Mutations in a minibinder designed against an FeS cluster biogenesis domain-containing protein

The target is an FeS cluster biogenesis domain-containing protein with the sequence: MEQKQAIVSITDKAAEKVRALMEQEGEEDLALRIGVRPGGCSGFQYSIYFDDEIGEDDEVFETKGVKILVDAMSVPYLMGSEFDWQESLMGAGFVVNNPNVQGSCGCGGSFTC

The 88-residue minibinder starts from the sequence: NHNYNYFNYYQYEFLKNQFRKYVKEAKKKGGKKALKKAKRIILSFLLFAPGKERKIVKKFIKKAAKQEDPDEIEKIFDEMMRALKKLQ

Co-folded model of the target and the binder:
Amino acid sequence: MEQKQAIVSITDKAAEKVRALMEQEGEEDLALRIGVRPGGCSGFQYSIYFDDEIGEDDEVFETKGVKILVDAMSVPYLMGSEFDWQESLMGAGFVVNNPNVQGSCGCGGSFTC
Amino acid sequence: NHNYNYFNYYQYEFLKNQFRKYVKEAKKKGGKKALKKAKRIILSFLLFAPGKERKIVKKFIKKAAKQEDPDEIEKIFDEMMRALKKLQ
Repeated sequence: MEQKQAIVSITDKAAEKVRALMEQEGEEDLALRIGVRPGGCSGFQYSIYFDDEIGEDDEVFETKGVKILVDAMSVPYLMGSEFDWQESLMGAGFVVNNPNVQGSCGCGGSFTC
Repeated sequence: NHNYNYFNYYQYEFLKNQFRKYVKEAKKKGGKKALKKAKRIILSFLLFAPGKERKIVKKFIKKAAKQEDPDEIEKIFDEMMRALKKLQ
């Protein structure tokens, strides 16, 4: 019945990397918190870290074996975003593909909506 | 205009600020919950630490796991940040 569309999606590759980190460190109930905060050259920055505290206003969902937390204030800025792992000649790392972005400083770390 | 590494730079700066906040709280009496959060911030560096930096972060996660003194945890974190800076 409940078809809950994820606020942020995660690619198979990114999920694999996150799950490996969580399992390696042996912590149960660990979640990936994804949010935005004011700052950076373009007005907003992503805040991404491991958390186990779920607030009453948090959106909580699990996809591809990763529990994701998004605080209510961050939801409008992140709706439809994809959390991905990219490997290129320039290096490897996580990226956020955010359809709400109108401009960024090119680093993926800050943006405007 | 920014190179690819600036995303990790901003994440490291955010994590550093969160660590400083939690360790300050942990130094207060009854700050056991804040100490756990500080240690978890060290773990969160693995999300953004590439290759050689990942090995450094893993080493310091292990060192921090053995400590219950906020001052020692802060010292461990400072050592980690210095080691990471030398690779950049």

All structures and binding outcomes described here are predictions, with no experimental measurements behind them.

The first design changes the binder from N to S at position 1, in the terminal loop, and from L to Y at position 47, in helix 2. Predicted affinity falls sharply. Beforehand, binder N1 has no lasting contact with the target, whereas L47 nestles among target L21, L32, I48, Y49, F50 and F94. A bulkier ring with a polar hydroxyl may fit this hydrophobic patch poorly, but the mutant cannot be placed reliably on the target and the two mutations are not separated. The starting sequence remains the working design.

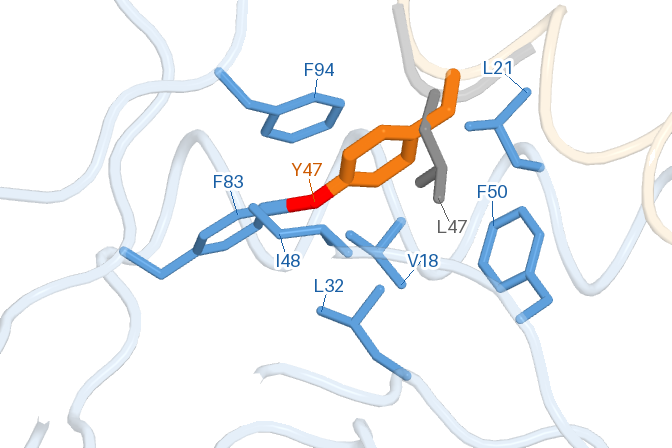
L to Y at binder position 47, with the old side chain in gray, the new one in orange, and target residues including L21, L32, F50 and F94 in blue. Here and below, any dashes link polar atoms that lie close in one sampled model; a bond that most other predictions lack is treated as absent in the text.

Mutating K to H at position 37, in helix 2, leaves computed binding about level. The lysine forms a salt bridge with target E53, and the histidine lies against the same glutamate and hydrogen bonds to it. One polar interaction seems to stand in for another, and the lysine is retained.

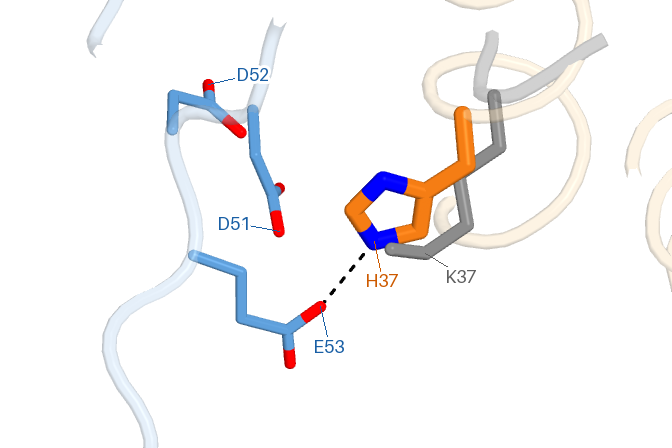
K to H at binder position 37, beside target D51, D52 and E53.

The next design pairs F to E at position 14, in helix 1, with L to Y at position 47, and is computed to be strongly unfavorable. Binder F14 ordinarily rests on target R37, S47 and Y49, but no dependable model of the mutant complex emerges for comparison. Suspicion falls on the tyrosine, which both heavy losses share, although removing the phenylalanine ring could also contribute. Neither mutation is kept.

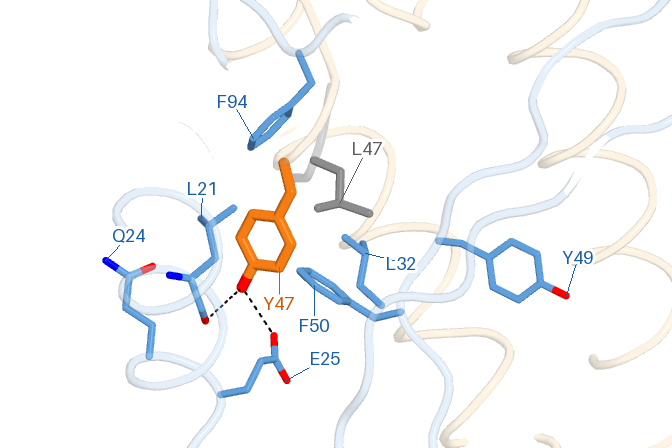
L to Y at binder position 47, among target L21, L32, Y49, F50 and F94.

With Q to L at position 11, in helix 1, computed binding goes down. The glutamine hydrogen bonds to the backbone of target Y46, while leucine, lacking an amide, can only lean against that residue. Nonpolar contact apparently does not repay the lost bond, and the working design keeps its glutamine.

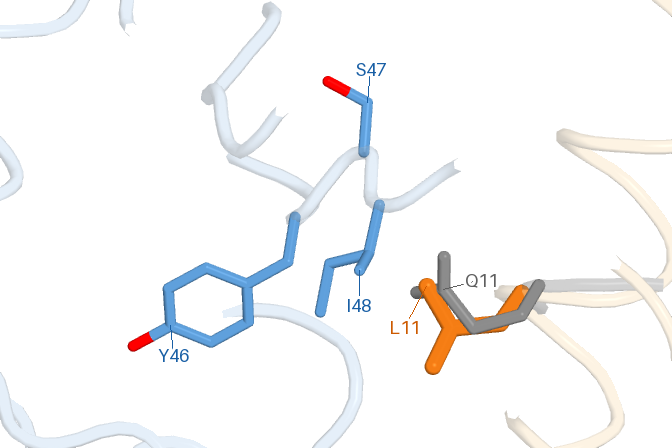
Q to L at binder position 11, alongside target Y46, S47 and I48.

Combining F to M at position 7, in helix 1, with K to L at position 63, in helix 3, makes little difference to predicted affinity. Binder residue 7 shifts its contact from target G108 to Y46, and binder Q11 gains a hydrogen bond to the backbone of target I48. Position 63 has no persistent partner in either form. The rearrangement brings no evident advantage and is set aside.

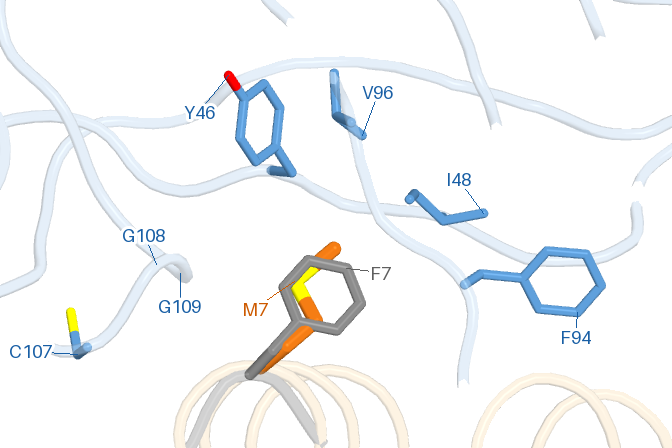
F to M at binder position 7, near target Y46, I48, F94 and G108.

Another design carries K to I at position 27, in helix 1, and K to R at position 36, in helix 2. Predicted affinity rises. Neither residue at position 27 engages the target consistently. At position 36, arginine preserves the salt bridge to target D52 and also settles against that residue, perhaps because its flat guanidinium group offers more surface than lysine's amine. This is the more visible explanation, though an indirect effect of the isoleucine cannot be excluded. Both mutations enter the working design.

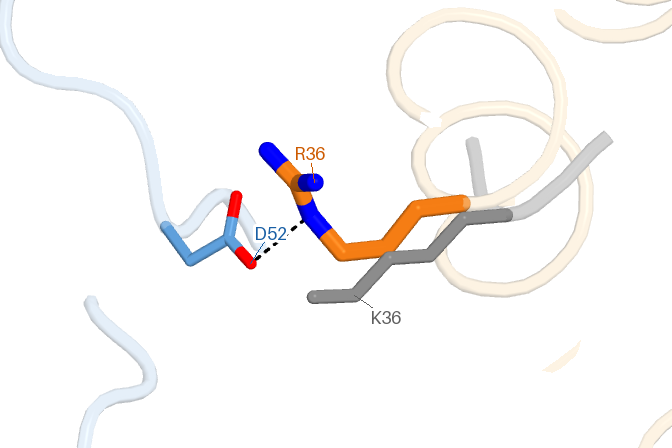
K to R at binder position 36, with target D52.

In helix 3, R to Q at position 54 together with I to V at position 61 is computed to be roughly neutral. Before and after mutation, position 54 only grazes target L21 and position 61 only grazes target E25. Such marginal contacts probably leave little to gain or lose, and the pair is not adopted.

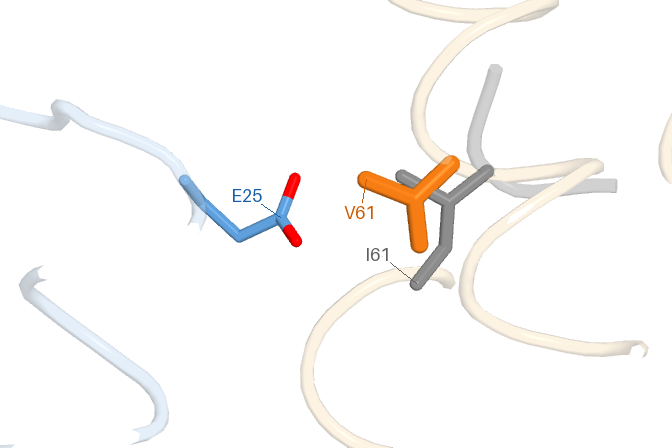
I to V at binder position 61, with target E25.

When helix 2 receives K to E at position 33 and L to F at position 43, computed binding hardly moves. The charge reversal replaces a salt bridge to target E53 with two negative charges close together, and binder K37 loses a salt bridge to target D51. Meanwhile the phenylalanine keeps the leucine's contacts with target E25 and F50 and extends to E27 and L30. Broader packing may offset poorer electrostatics, but the design does not separate the two effects. The working design stays as it is.

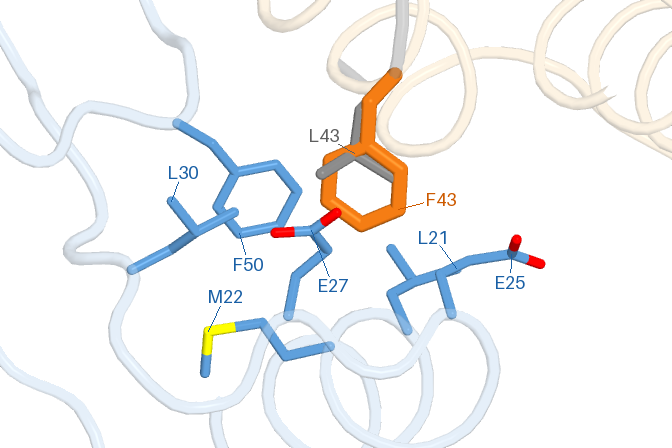
L to F at binder position 43, among target L21, E25, E27, L30 and F50.

Changing K to R at position 33 alone gives no clear predicted gain or loss. Either side chain lies against target E53 and forms a salt bridge with it, so the two cations appear interchangeable here. The lysine stays.

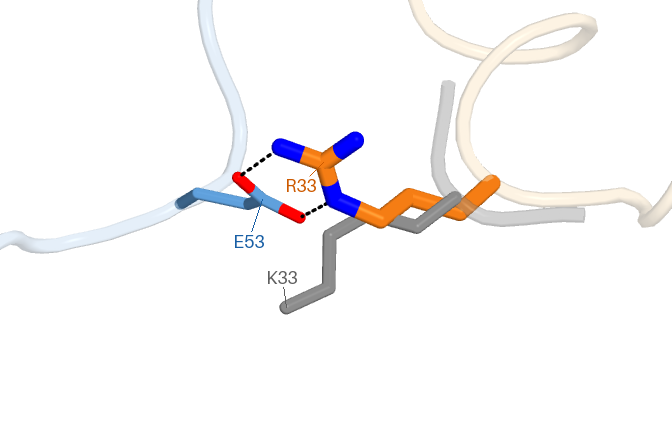
K to R at binder position 33, with target E53.

Near the start of helix 1, N to E at position 3 leaves predicted affinity essentially unchanged. Neither side chain holds a contact with the target, so the added charge presumably has little to act on. It is not carried forward.

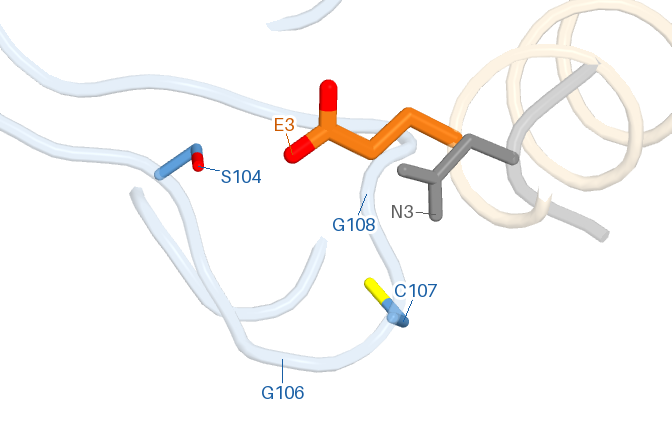
N to E at binder position 3, shown with target S104, G106, C107 and G108.

The next mutation is R to L at position 40, in helix 2, and computed binding goes up. The arginine forms salt bridges with target E27 and D52 and touches L30. Leucine gives up those bridges and fits against target L30, D51 and D52, while binder R36 picks up a bridge to target E27. Binder L43 also gains contact with target L21, although binder K33 and L47 lose their packing against target E53 and I48, respectively. A plausible reading is that R36 can satisfy the nearby acidic groups, leaving a compact nonpolar residue to cover target L30. The leucine joins the working design.

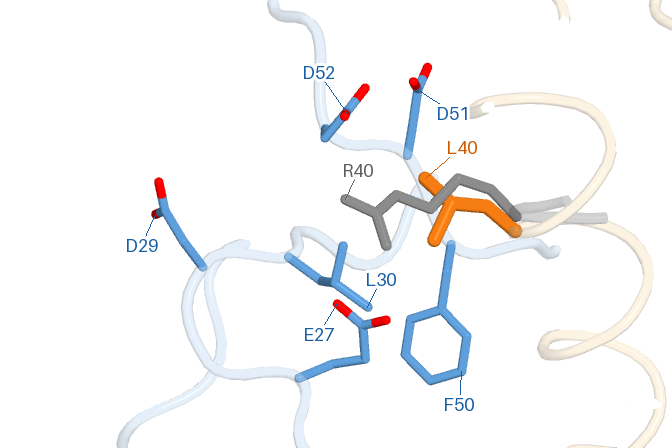
R to L at binder position 40, among target E27, L30, D51 and D52.

On this background, F to M at position 7 returns by itself, with little effect on predicted affinity. The phenylalanine, which now rests on target Y46, gives way to a methionine that merely brushes target I48, F94, C107, G108 and G109. The site seems to tolerate either hydrophobic side chain, and the phenylalanine is kept.

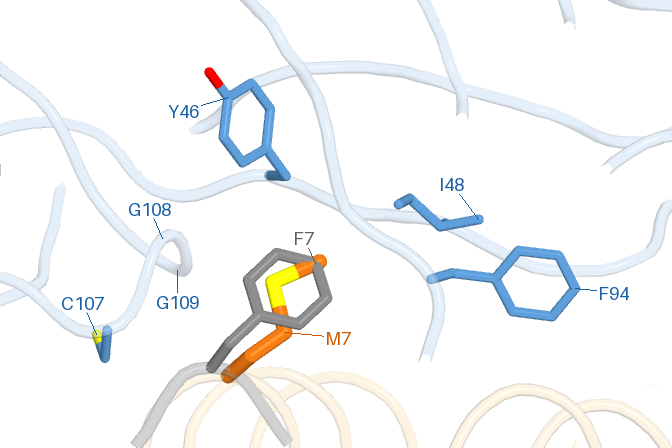
F to M at binder position 7, with target Y46, I48, F94 and C107 to G109.

Two mutations in helix 2, S to A at position 44 and L to V at position 46, together produce a large predicted loss. The serine sits against target Y49 and hydrogen bonds to the backbone of target F50; alanine touches both but has no hydroxyl for the bond. The shorter valine keeps the leucine's contact with target L21 but no longer reaches E25, and binder L47 loses touch with target L32. New contacts from binder R36, F48 and P50 to target D52, F94 and G91, respectively, do not compensate. The missing hydrogen bond and the thinner packing are both credible causes, and both mutations are discarded.

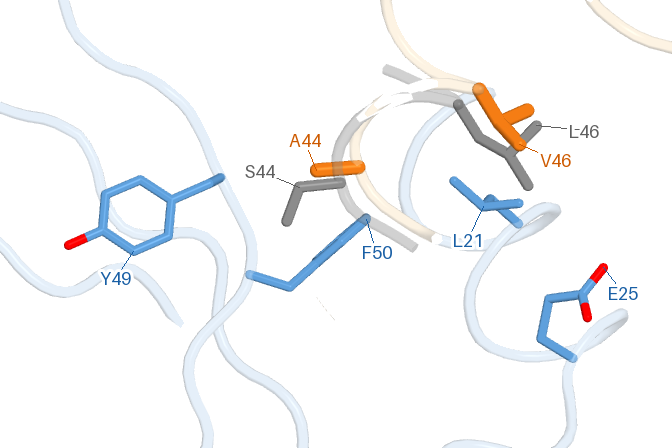
S to A at binder position 44 and L to V at position 46, with target L21, E25, Y49 and F50.

Introduced alone, N to S at position 1 is computed to be about neutral. Both residues skim target M90, and a new hydrogen bond from binder K58 to target Q24 brings no apparent benefit. The mutation is not kept, but its mildness here further suggests that the tyrosine at position 47 is behind the first design's predicted loss.

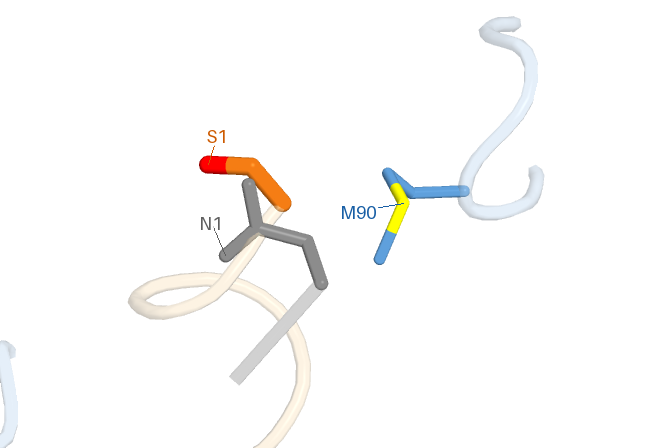
N to S at binder position 1, with target M90.

After Y to E at position 10, in helix 1, predicted affinity is much the same. The tyrosine lies across target Q45, C107 and G109. The glutamate stays against Q45 and hydrogen bonds to it, while its backbone bonds to target R37. Polar bonds seem to make up for the lost ring contacts, and the working design retains the tyrosine.

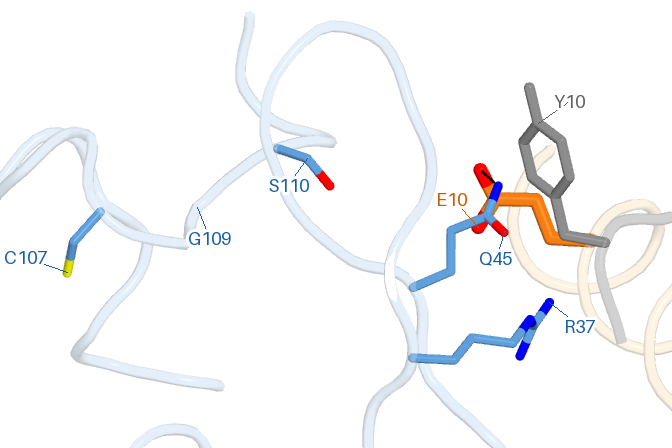
Y to E at binder position 10, near target R37, Q45, C107 and G109.

A design with I to M at position 41, in helix 2, and K to R at position 62, in helix 3, shows no appreciable change in computed binding. Methionine rests on target Y49 as isoleucine does, and arginine makes a salt bridge to target E25 where lysine has no regular partner. Binder Y4 and L47 gain contact with target M90 and I48, respectively, and binder K58 hydrogen bonds to target Q24. The added contacts do not explain the flat result, and neither mutation is adopted.

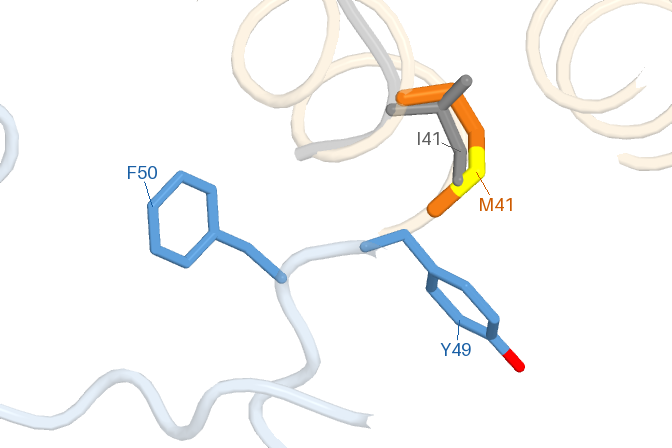
I to M at binder position 41, beside target Y49 and F50.

The best design overall carries K to I at position 27, K to R at position 36 and R to L at position 40. Its predicted affinity is far above that of the starting design, and its interface is modelled with confidence.

Its sequence is: NHNYNYFNYYQYEFLKNQFRKYVKEAIKKGGKKALRKAKLIILSFLLFAPGKERKIVKKFIKKAAKQEDPDEIEKIFDEMMRALKKLQ

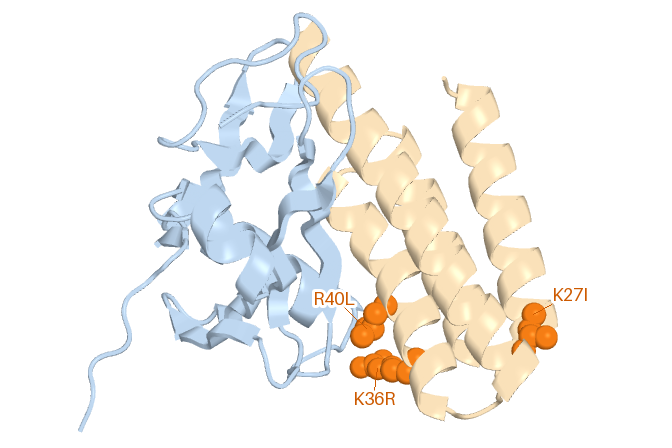
The whole final complex, with the target in pale blue, the binder in pale orange and the mutated side chains I27, R36 and L40 as orange spheres.

The predictions favor a binder that covers the target's hydrophobic patch while hydrogen bonding to the backbone of an adjacent strand. Binder L43, L46 and L47 supply nonpolar side chains for the surface formed by target L21, L32, F50 and F94, with binder F14, I41 and F48 covering target I48 and Y49. Binder Q11 and S44 provide the amide and hydroxyl that bond to the backbone of target Y46, I48 and F50. Toward the target's acidic E27 and D51 to E53, the preferred arrangement has arginine at binder position 36 and leucine at 40, flanked by the more tolerant lysines at 33 and 37.

The predictions argue against leucine at position 11, against alanine at 44 combined with valine at 46, and, by inference from paired mutations, against tyrosine at 47. Positions 7 and 10 accept the alternatives tried, and extra contacts from helix 3 come with no clear predicted gain.